# Fitting a nanobody to a STAS-like domain protein

The target is a STAS-like domain-containing protein from Gammaproteobacteria: MSEKIAEFDIGIDFNAFPGGRFIADGPASGEEFRDQHLARLVAENDKVVIYFDNAMGYGSSFLEEAFGGLVRKKIIAREELLKKLDLRTEQDSVKNSVIEYIKKA

The starting binder is a 119-residue nanobody: EVQLVESGGGLVQPGGSLRLSCAASGFTFDGGGASWVRQAPGKGLEWVSYINEDGSYTNYADSVKGRFTISRDNSKNTLYLQMNSLRAEDTASYYCAREDLSDNGKLVWGQGTLVTVSS

Predicted structure:
């Protein structure tokens, strides 16, 4: 029985220039990324591989709303999300921030 | 009111250098990431460089790597772009864009400063 795995590259599949927190704050927001992509990915798959390094950079508001927001809005349980995500980046600060935002949400 | 003001643009010969500044007022500067974005005449926006809140991470478009350096001085609420070895294709209006953490990370944009590289 095969495990269902999805891969998603933020810079290529969403936007190379991630924005702020909410859709109301402008394009390519953390809210937009969560609602249009992340929520479905974590609901439909056993593992979700996220590639970070093809986007220019990430603000704290984007990362917290996208990833912390999954837990805060009860789309997926914290412990399940931590097990499901495979965060692919050479930027330790981004990876550590995402994990921290999920744990503190 | 939150404002960003770019300065340092002008006319320069190929191979020359310019230093752009972006001064922030009306919000706390110390919490957000920042970018330089440019728009050549008749073209779309091109993201040039990014720097995170404490300067520990920087990134550059391939077209400017090795020639441009982004930096920030949070004590002066100012973002900088040092542009060396300028080429004709660097001719553009250069905008700074800053994350305002007091307003949900909303991007604030400056009015732009024109850089013209011409022999």
């Amino acid at each position: 029985m095969s495990e269902k795995i999805a891969e998603f590259d933020i810079g290529i599949d969403f936007n190379a220039f991630p924005g702020g927190r909410f859709i109301a704050d402008g394009p390519a927001s953390g809210e937009e990324f969560r609602d249009q992509h992340l929520a479905r990915l974590v609901a439909e798959n056993d593992k979700v591989v996220i590639y970070f390094d093809n986007a220019m950079g990430y603000g704290s508001s984007f990362l917290e709303e996208a990833f912390g927001g999954l837990v805060r809005k009860k789309i997926i349980a914290r412990e399940e999300l931590l097990k499901k995500l495979d965060l692919r980046t050479e930027q330790d600060s981004v990876k550590n921030s995402v994990i921290e935002y999920i744990k503190k949400a | 009111e939150v404002q960003l003001v770019e300065s340092g643009g002008g006319l320069v010969q190929p191979g020359g250098s310019l230093r752009l500044s972006c001064a922030a007022s009306g919000f706390t500067f110390d919490g957000g990431g920042a970018s330089w974005v440019r728009q050549a005449p008749g073209k779309g926006l091109e993201w040039v460089s990014y720097i995170n809140e404490d300067g520990s991470y920087t990134n550059y478009a391939d077209s400017v790597k090795g020639r441009f350096t982004i930096s920030r001085d949070n004590s002066k609420n100012t973002l900088y772009l040092q542009m060396n070895s300028l080429r004709a294709e660097d001719t553009a209006s250069y905008y700074c864009a800053r994350e305002d953490l007091s307003d949900n990370g909303k991007l604030v944009w400056g009015q732009g400063t024109l850089v013209t590289v011409s022999s």

Residues are numbered sequentially along each chain, without antibody numbering conventions. The site is mostly loops. The binder's CDR2 meets the target's Met56, Gly57, Tyr58 and Gln91, while its framework residue Trp47 rests on target Phe17 and Met56. Its CDR3 reaches the target's Arg21, Phe22 and Ser61, and puts binder Asp103 near another negative charge, target Asp25.

All structures and binding changes here come from a computational model, and none is measured.

Step 1. The binder takes proline in place of Gly33 in CDR1 and phenylalanine in place of Tyr57 in CDR2, a pair predicted to boost binding. Proline packs against target Gly59, where glycine had no steady contact. Phenylalanine still leans on target Gln91 but gives up tyrosine's hydrogen bond to it, and binder Glu53 gains a hydrogen bond to target Ser60. Proline may also stiffen its loop, though neither substitution can be credited alone. Both carry forward.

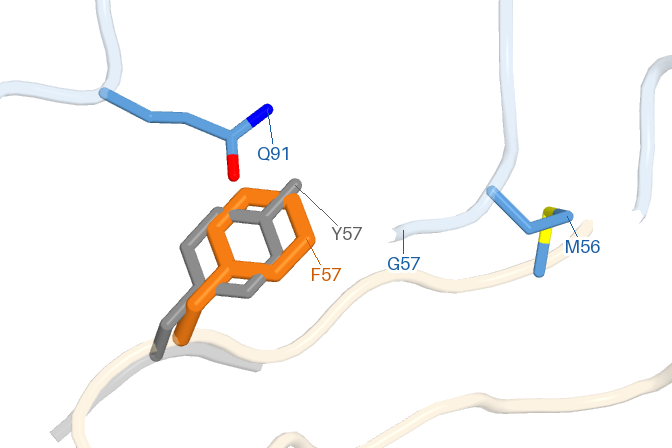
Phenylalanine in place of binder Tyr57, with the old side chain gray, the new one orange, and target Met56, Gly57 and Gln91 blue. These views use one predicted model apiece and draw its polar contacts as dashes; the text counts only contacts that most of the models share.

Step 2. Arginine in place of binder Glu53, threonine in place of Ser56 and asparagine in place of Asp103 are together computed to be strongly unfavorable. The model cannot place this binder reliably. Glu53 had hydrogen bonded to the backbone and side chain of target Ser60, so a longer, positive residue there is a plausible culprit. Any benefit from removing the charge near target Asp25 is hidden.

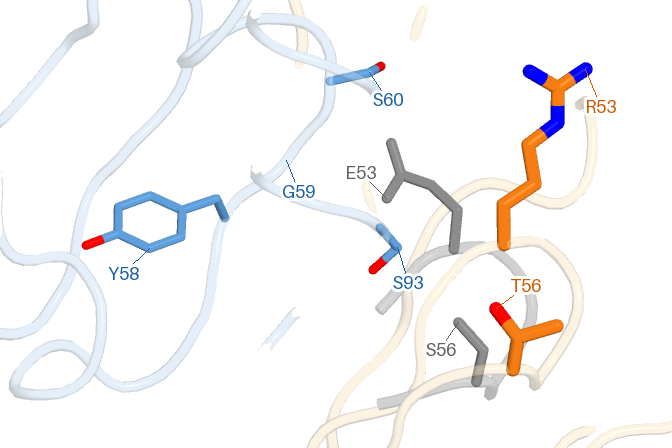
Arginine in place of binder Glu53 and threonine in place of Ser56, with target Tyr58, Gly59, Ser60 and Ser93.

Step 3. In CDR2, phenylalanine in place of Tyr50 and arginine in place of Asn59 are predicted to diminish binding sharply. No dependable complex emerges. The original residues hydrogen bonded to the target backbone at Tyr58 and Met56, respectively. Phenylalanine lacks the hydroxyl and arginine is much longer than asparagine, so either could spoil the fit.

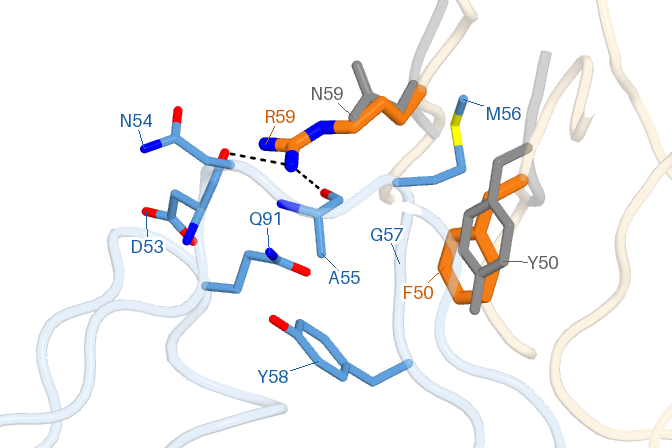
Phenylalanine in place of binder Tyr50 and arginine in place of Asn59, with target residues including Met56, Gly57 and Tyr58.

Step 4. With tyrosine in place of Asp100 in CDR3, the nanobody is far less likely to bind, by the model. Neither residue has a steady contact with the target. Binder Asp103 no longer sits near target Asp25, which should if anything help, so the contacts do not explain the result.

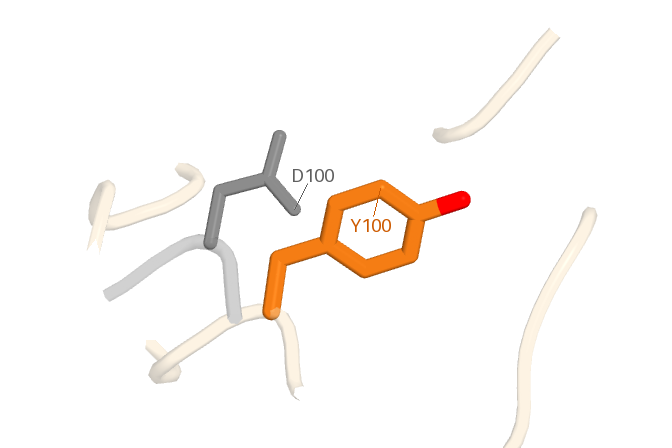
Tyrosine in place of binder Asp100, with no target residue close enough to draw.

Step 5. Aspartate in place of Gly31 in CDR1 is heavily disfavored by the calculation. This position holds no lasting contact before or after, so the effect seems indirect. Binder Pro33 leaves target Gly59, and hydrogen bonds disappear from binder Glu53 to the target's Ser60 side chain and from binder Asn59 to target Met56. New contacts from binder Glu99 to target Gly59 and Ser60 apparently do not compensate.

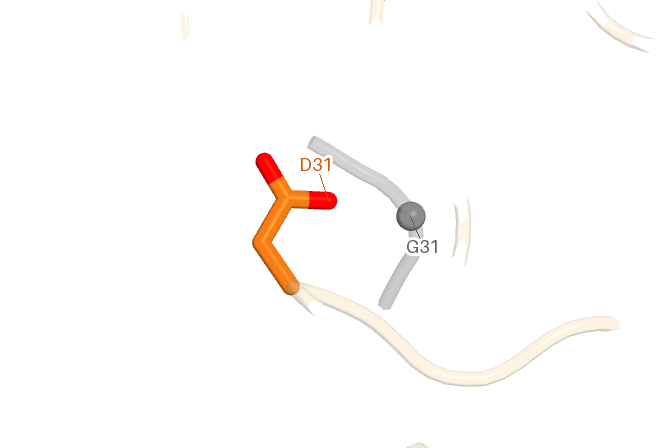
Aspartate in place of binder Gly31, with the old binder laid onto the new pose and no target residue near enough to draw.

Step 6. Aspartate in place of Asn104 in CDR3 is predicted to be highly deleterious, and the binder's position becomes uncertain. Asparagine lay against target Arg21 and Phe22, its backbone hydrogen bonded to that of Arg21. Aspartate has nearly the same shape, which suggests that the neutral amide matters in this spot near target Asp25.

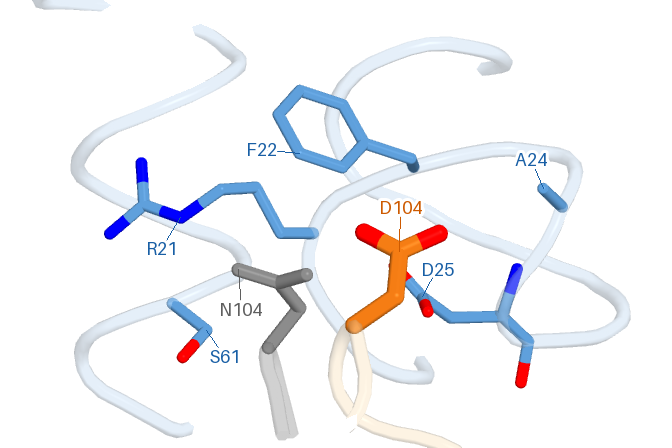
Aspartate in place of binder Asn104, laid onto the earlier pose beside target Arg21, Phe22 and Asp25.

Step 7. Threonine in place of Glu53 in CDR2 is computed to be unfavorable. Glutamate's hydrogen bonds to target Ser60 vanish, probably because threonine is too short to reach, and binder Pro33 comes away from target Gly59. Binder Asn59 and Glu99 find new hydrogen bonds to the target backbone, apparently without making up the loss.

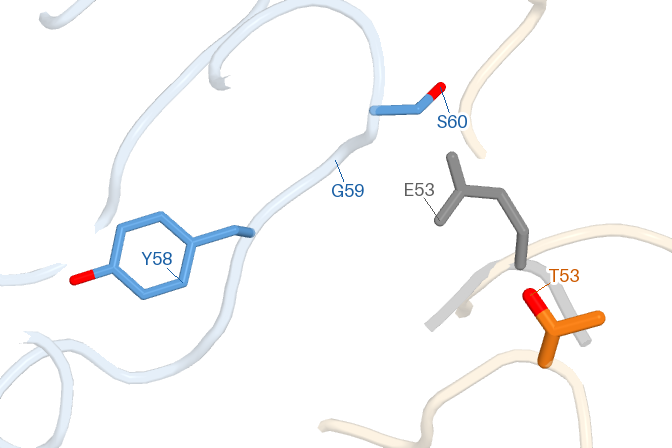
Threonine in place of binder Glu53, with target Tyr58, Gly59 and Ser60.

Step 8. The binder receives tyrosine in place of Pro33, isoleucine in place of Asn59 and serine in place of Leu101, and predicted binding falls steeply. With no trustworthy structure, the cause stays open. Tyrosine may be too bulky beside target Gly59, and isoleucine's side chain cannot hydrogen bond to target Met56. The leucine only grazed target Ser60 and Ser61.

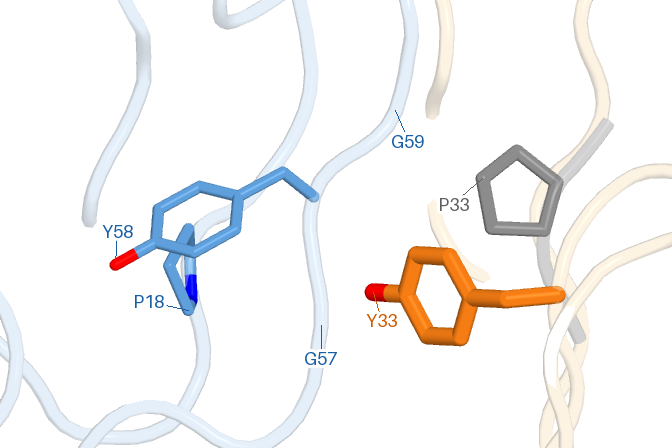
Tyrosine in place of binder Pro33, with target Pro18, Gly57, Tyr58 and Gly59.

Step 9. Glycine in place of binder Tyr50 is strongly disfavored by the calculation, which finds no convincing way to seat the nanobody. The substitution removes both the ring covering target Met56 and Gly57 and the hydrogen bond to target Tyr58. It probably leaves a hollow in the interface.

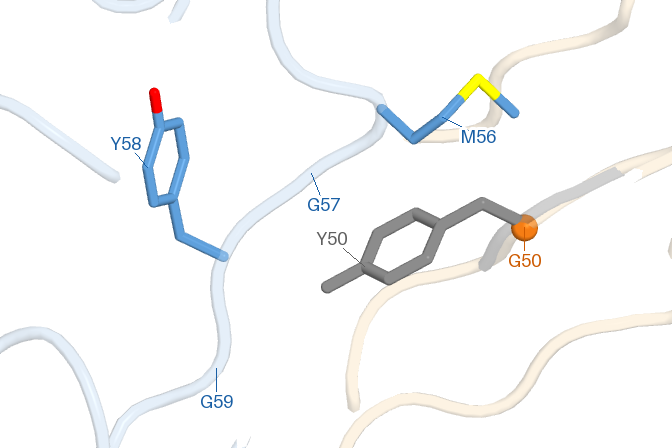
Glycine in place of binder Tyr50, laid onto the earlier pose beside target Met56 through Gly59.

Step 10. Methionine in place of binder Phe57, leucine in place of Asn59 and leucine in place of Gly105 are predicted to diminish binding greatly. The bound arrangement is unresolved. The binder gives up its ring against target Gln91 and its amide at target Met56, and adds bulk where glycine brushed target Gly20 and Ser61. Any of these could be responsible.

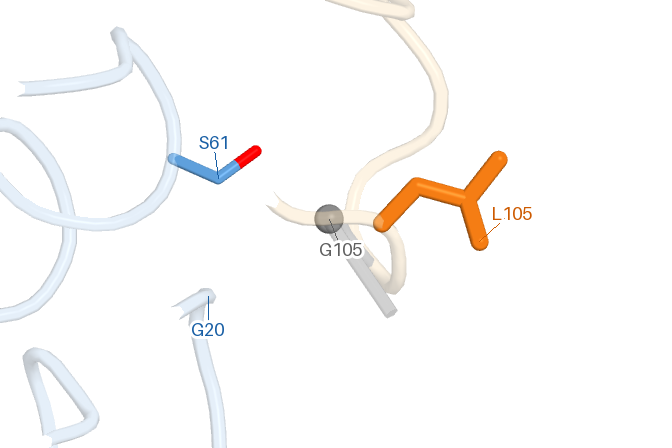
Leucine in place of binder Gly105, with target Gly20 and Ser61.

Step 11. In CDR3, leucine in place of Glu99 and serine in place of Asn104 make binding much less likely, by the model, and yield no reliable complex. Glutamate sat lightly against target Pro18, Gly19 and Gly20. Serine may be too small to reproduce asparagine's fit on target Arg21 and Phe22, but the two effects cannot be separated.

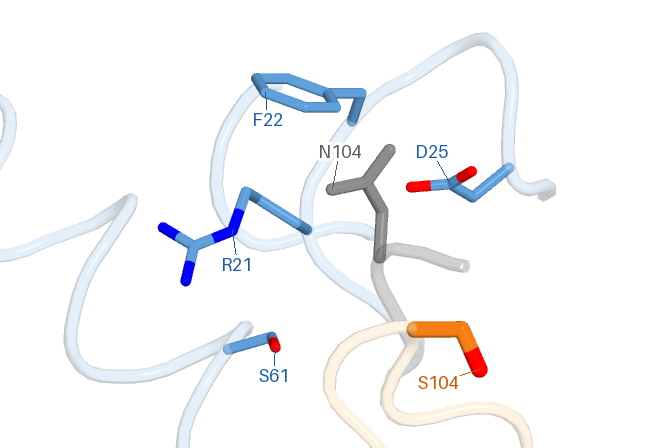
Serine in place of binder Asn104, with target Arg21, Phe22, Asp25 and Ser61.

Step 12. Tyrosine in place of binder Ser56, leucine in place of Phe57 and serine in place of Asn104 are computed to be very unfavorable. The model is unsure where this variant sits. Binder Ser56 had no stable contact to lose, so suspicion falls on its bulky replacement or on poorer packing at target Gln91, Arg21 and Phe22.

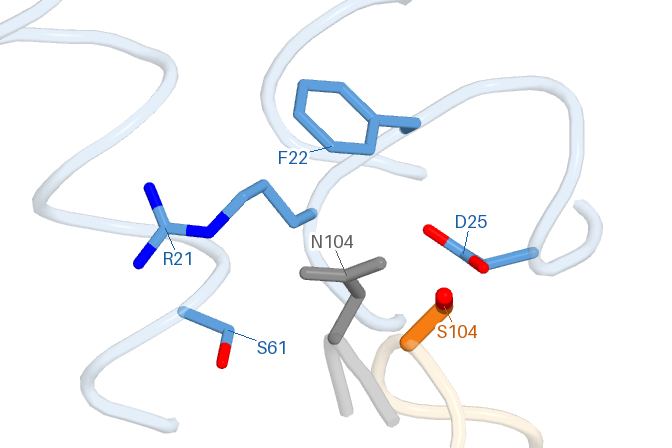
Serine in place of binder Asn104, laid onto the earlier pose beside target Arg21, Phe22, Asp25 and Ser61.

Step 13. Aspartate in place of binder Phe29, tryptophan in place of Tyr50 and tyrosine in place of Asp100 are together predicted to be beneficial. Tryptophan loses the hydrogen bond to the target's Tyr58 backbone but packs against that residue as well as Met56 and Gly57. A broad ring plausibly suits the backbone that a glycine leaves exposed. Binder positions 29 and 100 make no steady contact, yet indirect contributions remain possible. All three carry forward, including the tyrosine disfavored alone in step 4.

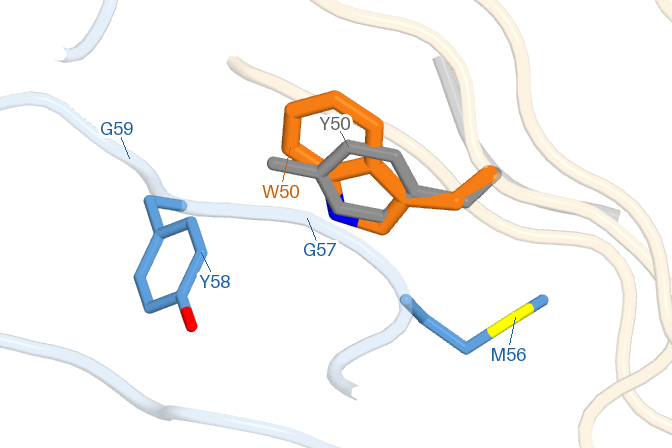
Tryptophan in place of binder Tyr50, with target Met56, Gly57, Tyr58 and Gly59.

Step 14. Threonine in place of binder Asn104 is predicted to be strongly deleterious relative to the best design so far. The backbone hydrogen bond to target Arg21 survives, but packing against target Arg21, Phe22 and Asp25 is lost. Although other CDR3 residues gain hydrogen bonds to target Arg21 and Ser61, asparagine's close fit appears to be worth more.

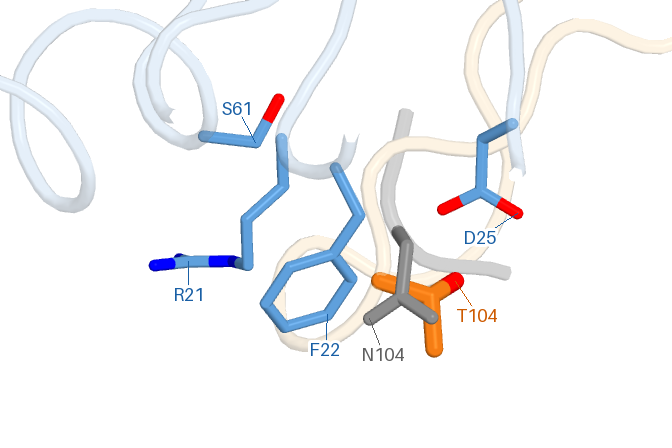
Threonine in place of binder Asn104, with target Arg21, Phe22, Asp25 and Ser61.

Step 15. Aspartate in place of Gly31 in CDR1 is favored by the calculation and joins the best design so far. Neither residue engages the target steadily, so contacts do not explain the gain. In step 5 the same substitution disturbed other contacts, which it now leaves intact. Its effect evidently depends on the background introduced in step 13.

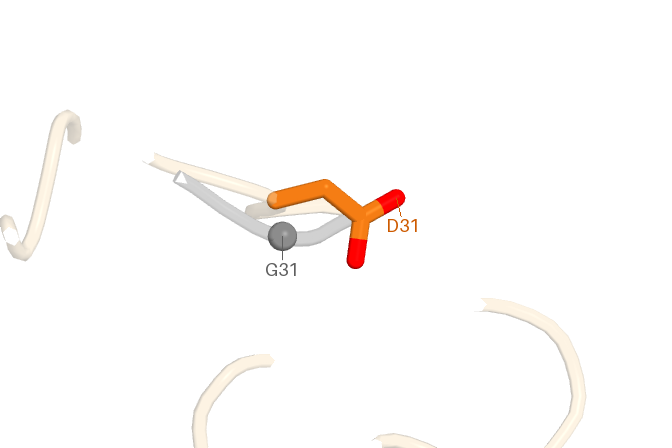
Aspartate in place of binder Gly31, with no target residue close enough to draw.

Step 16. With aspartate in place of binder Asn104 and serine in place of Gly105, binding is predicted to diminish drastically, and no credible placement is found. The aspartate was already costly alone in step 6, making the lost amide beside target Arg21 and Phe22 the likelier cause. Serine might also crowd target Gly20 and Ser61.

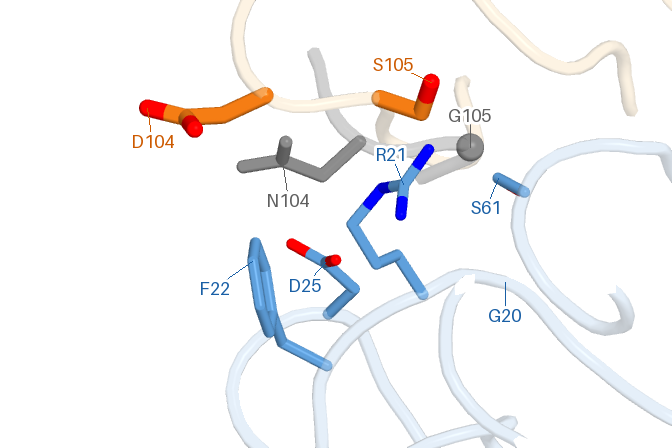
Aspartate in place of binder Asn104 and serine in place of Gly105, with target Gly20, Arg21, Phe22, Asp25 and Ser61.

Step 17. Valine in place of binder Trp50 is computed to be highly unfavorable, leaving the geometry of the complex in doubt. Valine is hydrophobic, but probably too small to span target Met56, Gly57 and Tyr58. Like glycine in step 9, it points to a need for a large, flat side chain.

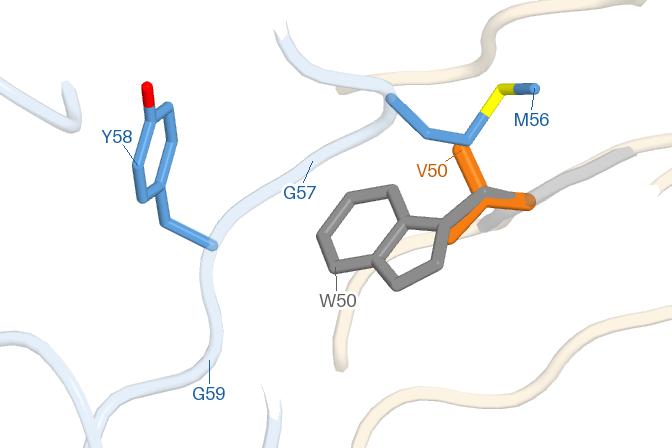
Valine in place of binder Trp50, laid onto the earlier pose beside target Met56 through Gly59.

Step 18. A binder with tyrosine in place of Trp50 and aspartate in place of Asn104 is far less likely to bind, by the model. Tyrosine keeps the packing and restores the hydrogen bond to target Tyr58, but aspartate only skims target Arg21. The nanobody shifts, and its Glu53 lets go of target Ser60 as its Glu99 gains contacts there. Given step 6, aspartate is the stronger suspect.

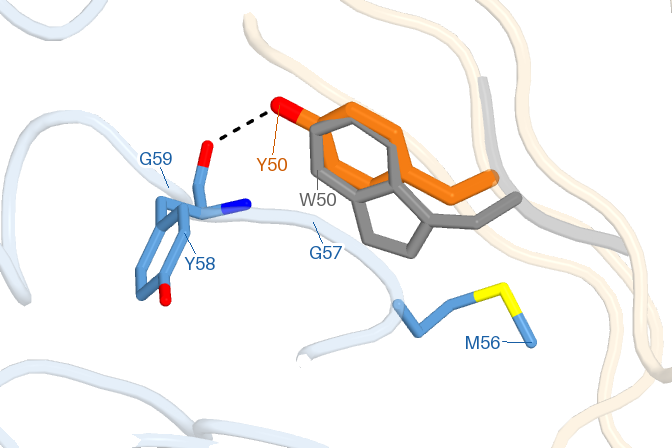
Tyrosine in place of binder Trp50, with target Met56, Gly57, Tyr58 and Gly59.

Step 19. Aspartate in place of binder Glu53, isoleucine in place of Leu101 and phenylalanine in place of Asn104 are strongly disfavored by the calculation. Phenylalanine preserves the contacts with target Arg21 and Phe22, and isoleucine stays as peripheral as leucine. Aspartate keeps glutamate's charge but loses the hydrogen bonds to target Ser60. As in step 7, shorter reach is a plausible cause, though it is not isolated here.

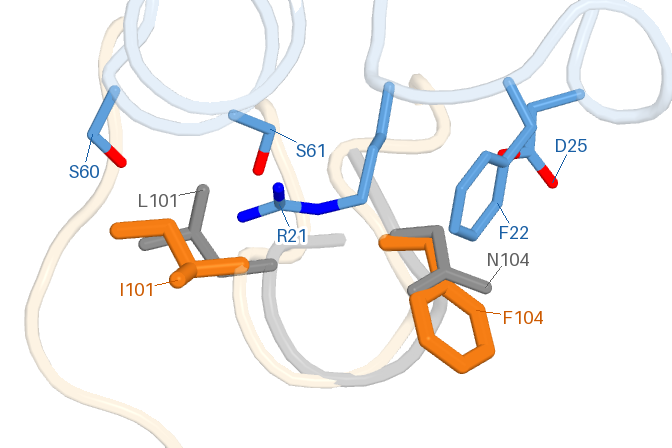
Phenylalanine in place of binder Asn104 and isoleucine in place of Leu101, with target Arg21, Phe22, Asp25, Ser60 and Ser61.

The best design overall is the one from step 15: EVQLVESGGGLVQPGGSLRLSCAASGFTDDDGPASWVRQAPGKGLEWVSWINEDGSFTNYADSVKGRFTISRDNSKNTLYLQMNSLRAEDTASYYCAREYLSDNGKLVWGQGTLVTVSS

It differs from the start by Asp29, Asp31, Pro33, Trp50, Phe57 and Tyr100. It is predicted to bind far better than the starting nanobody, and its interface is modelled with confidence.

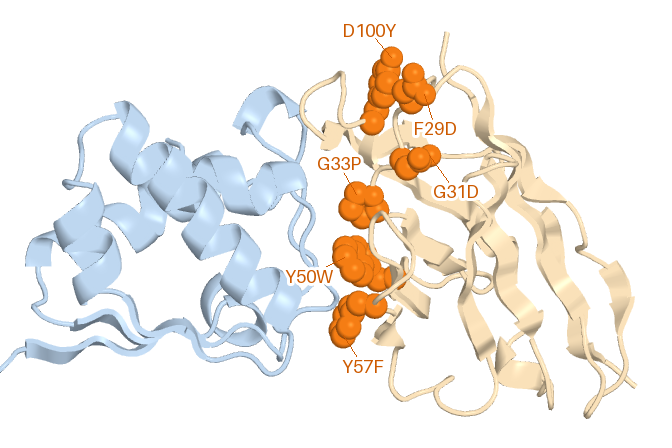
The final complex, with the target pale blue, the binder pale orange and the side chains that differ from the start as orange spheres.

The predictions favor a binder that covers the target's stretch from Met56 to Ser60. That calls for a large aromatic at binder position 50, tryptophan in the best design, and a glutamate at 53 long enough to hydrogen bond to target Ser60. Binder Pro33 on target Gly59, binder Asn59 bonded to the target's Met56 backbone and binder Phe57 on target Gln91 also belong to the favored arrangement, though each is varied only in combination.

At the target's Arg21 and Phe22, the predictions favor asparagine at binder position 104, where even the similarly sized aspartate and threonine fare badly. Binder Trp47 and Lys106 add packing on target Phe17 and Asp25, respectively, but their importance is untested.

By the model, the things to avoid are small side chains at binder position 50, shorter ones at 53 and replacements for Asn104. Substitutions away from the contacts, such as at binder position 31, can help or hurt depending on the rest of the sequence and are best judged in the design that will carry them.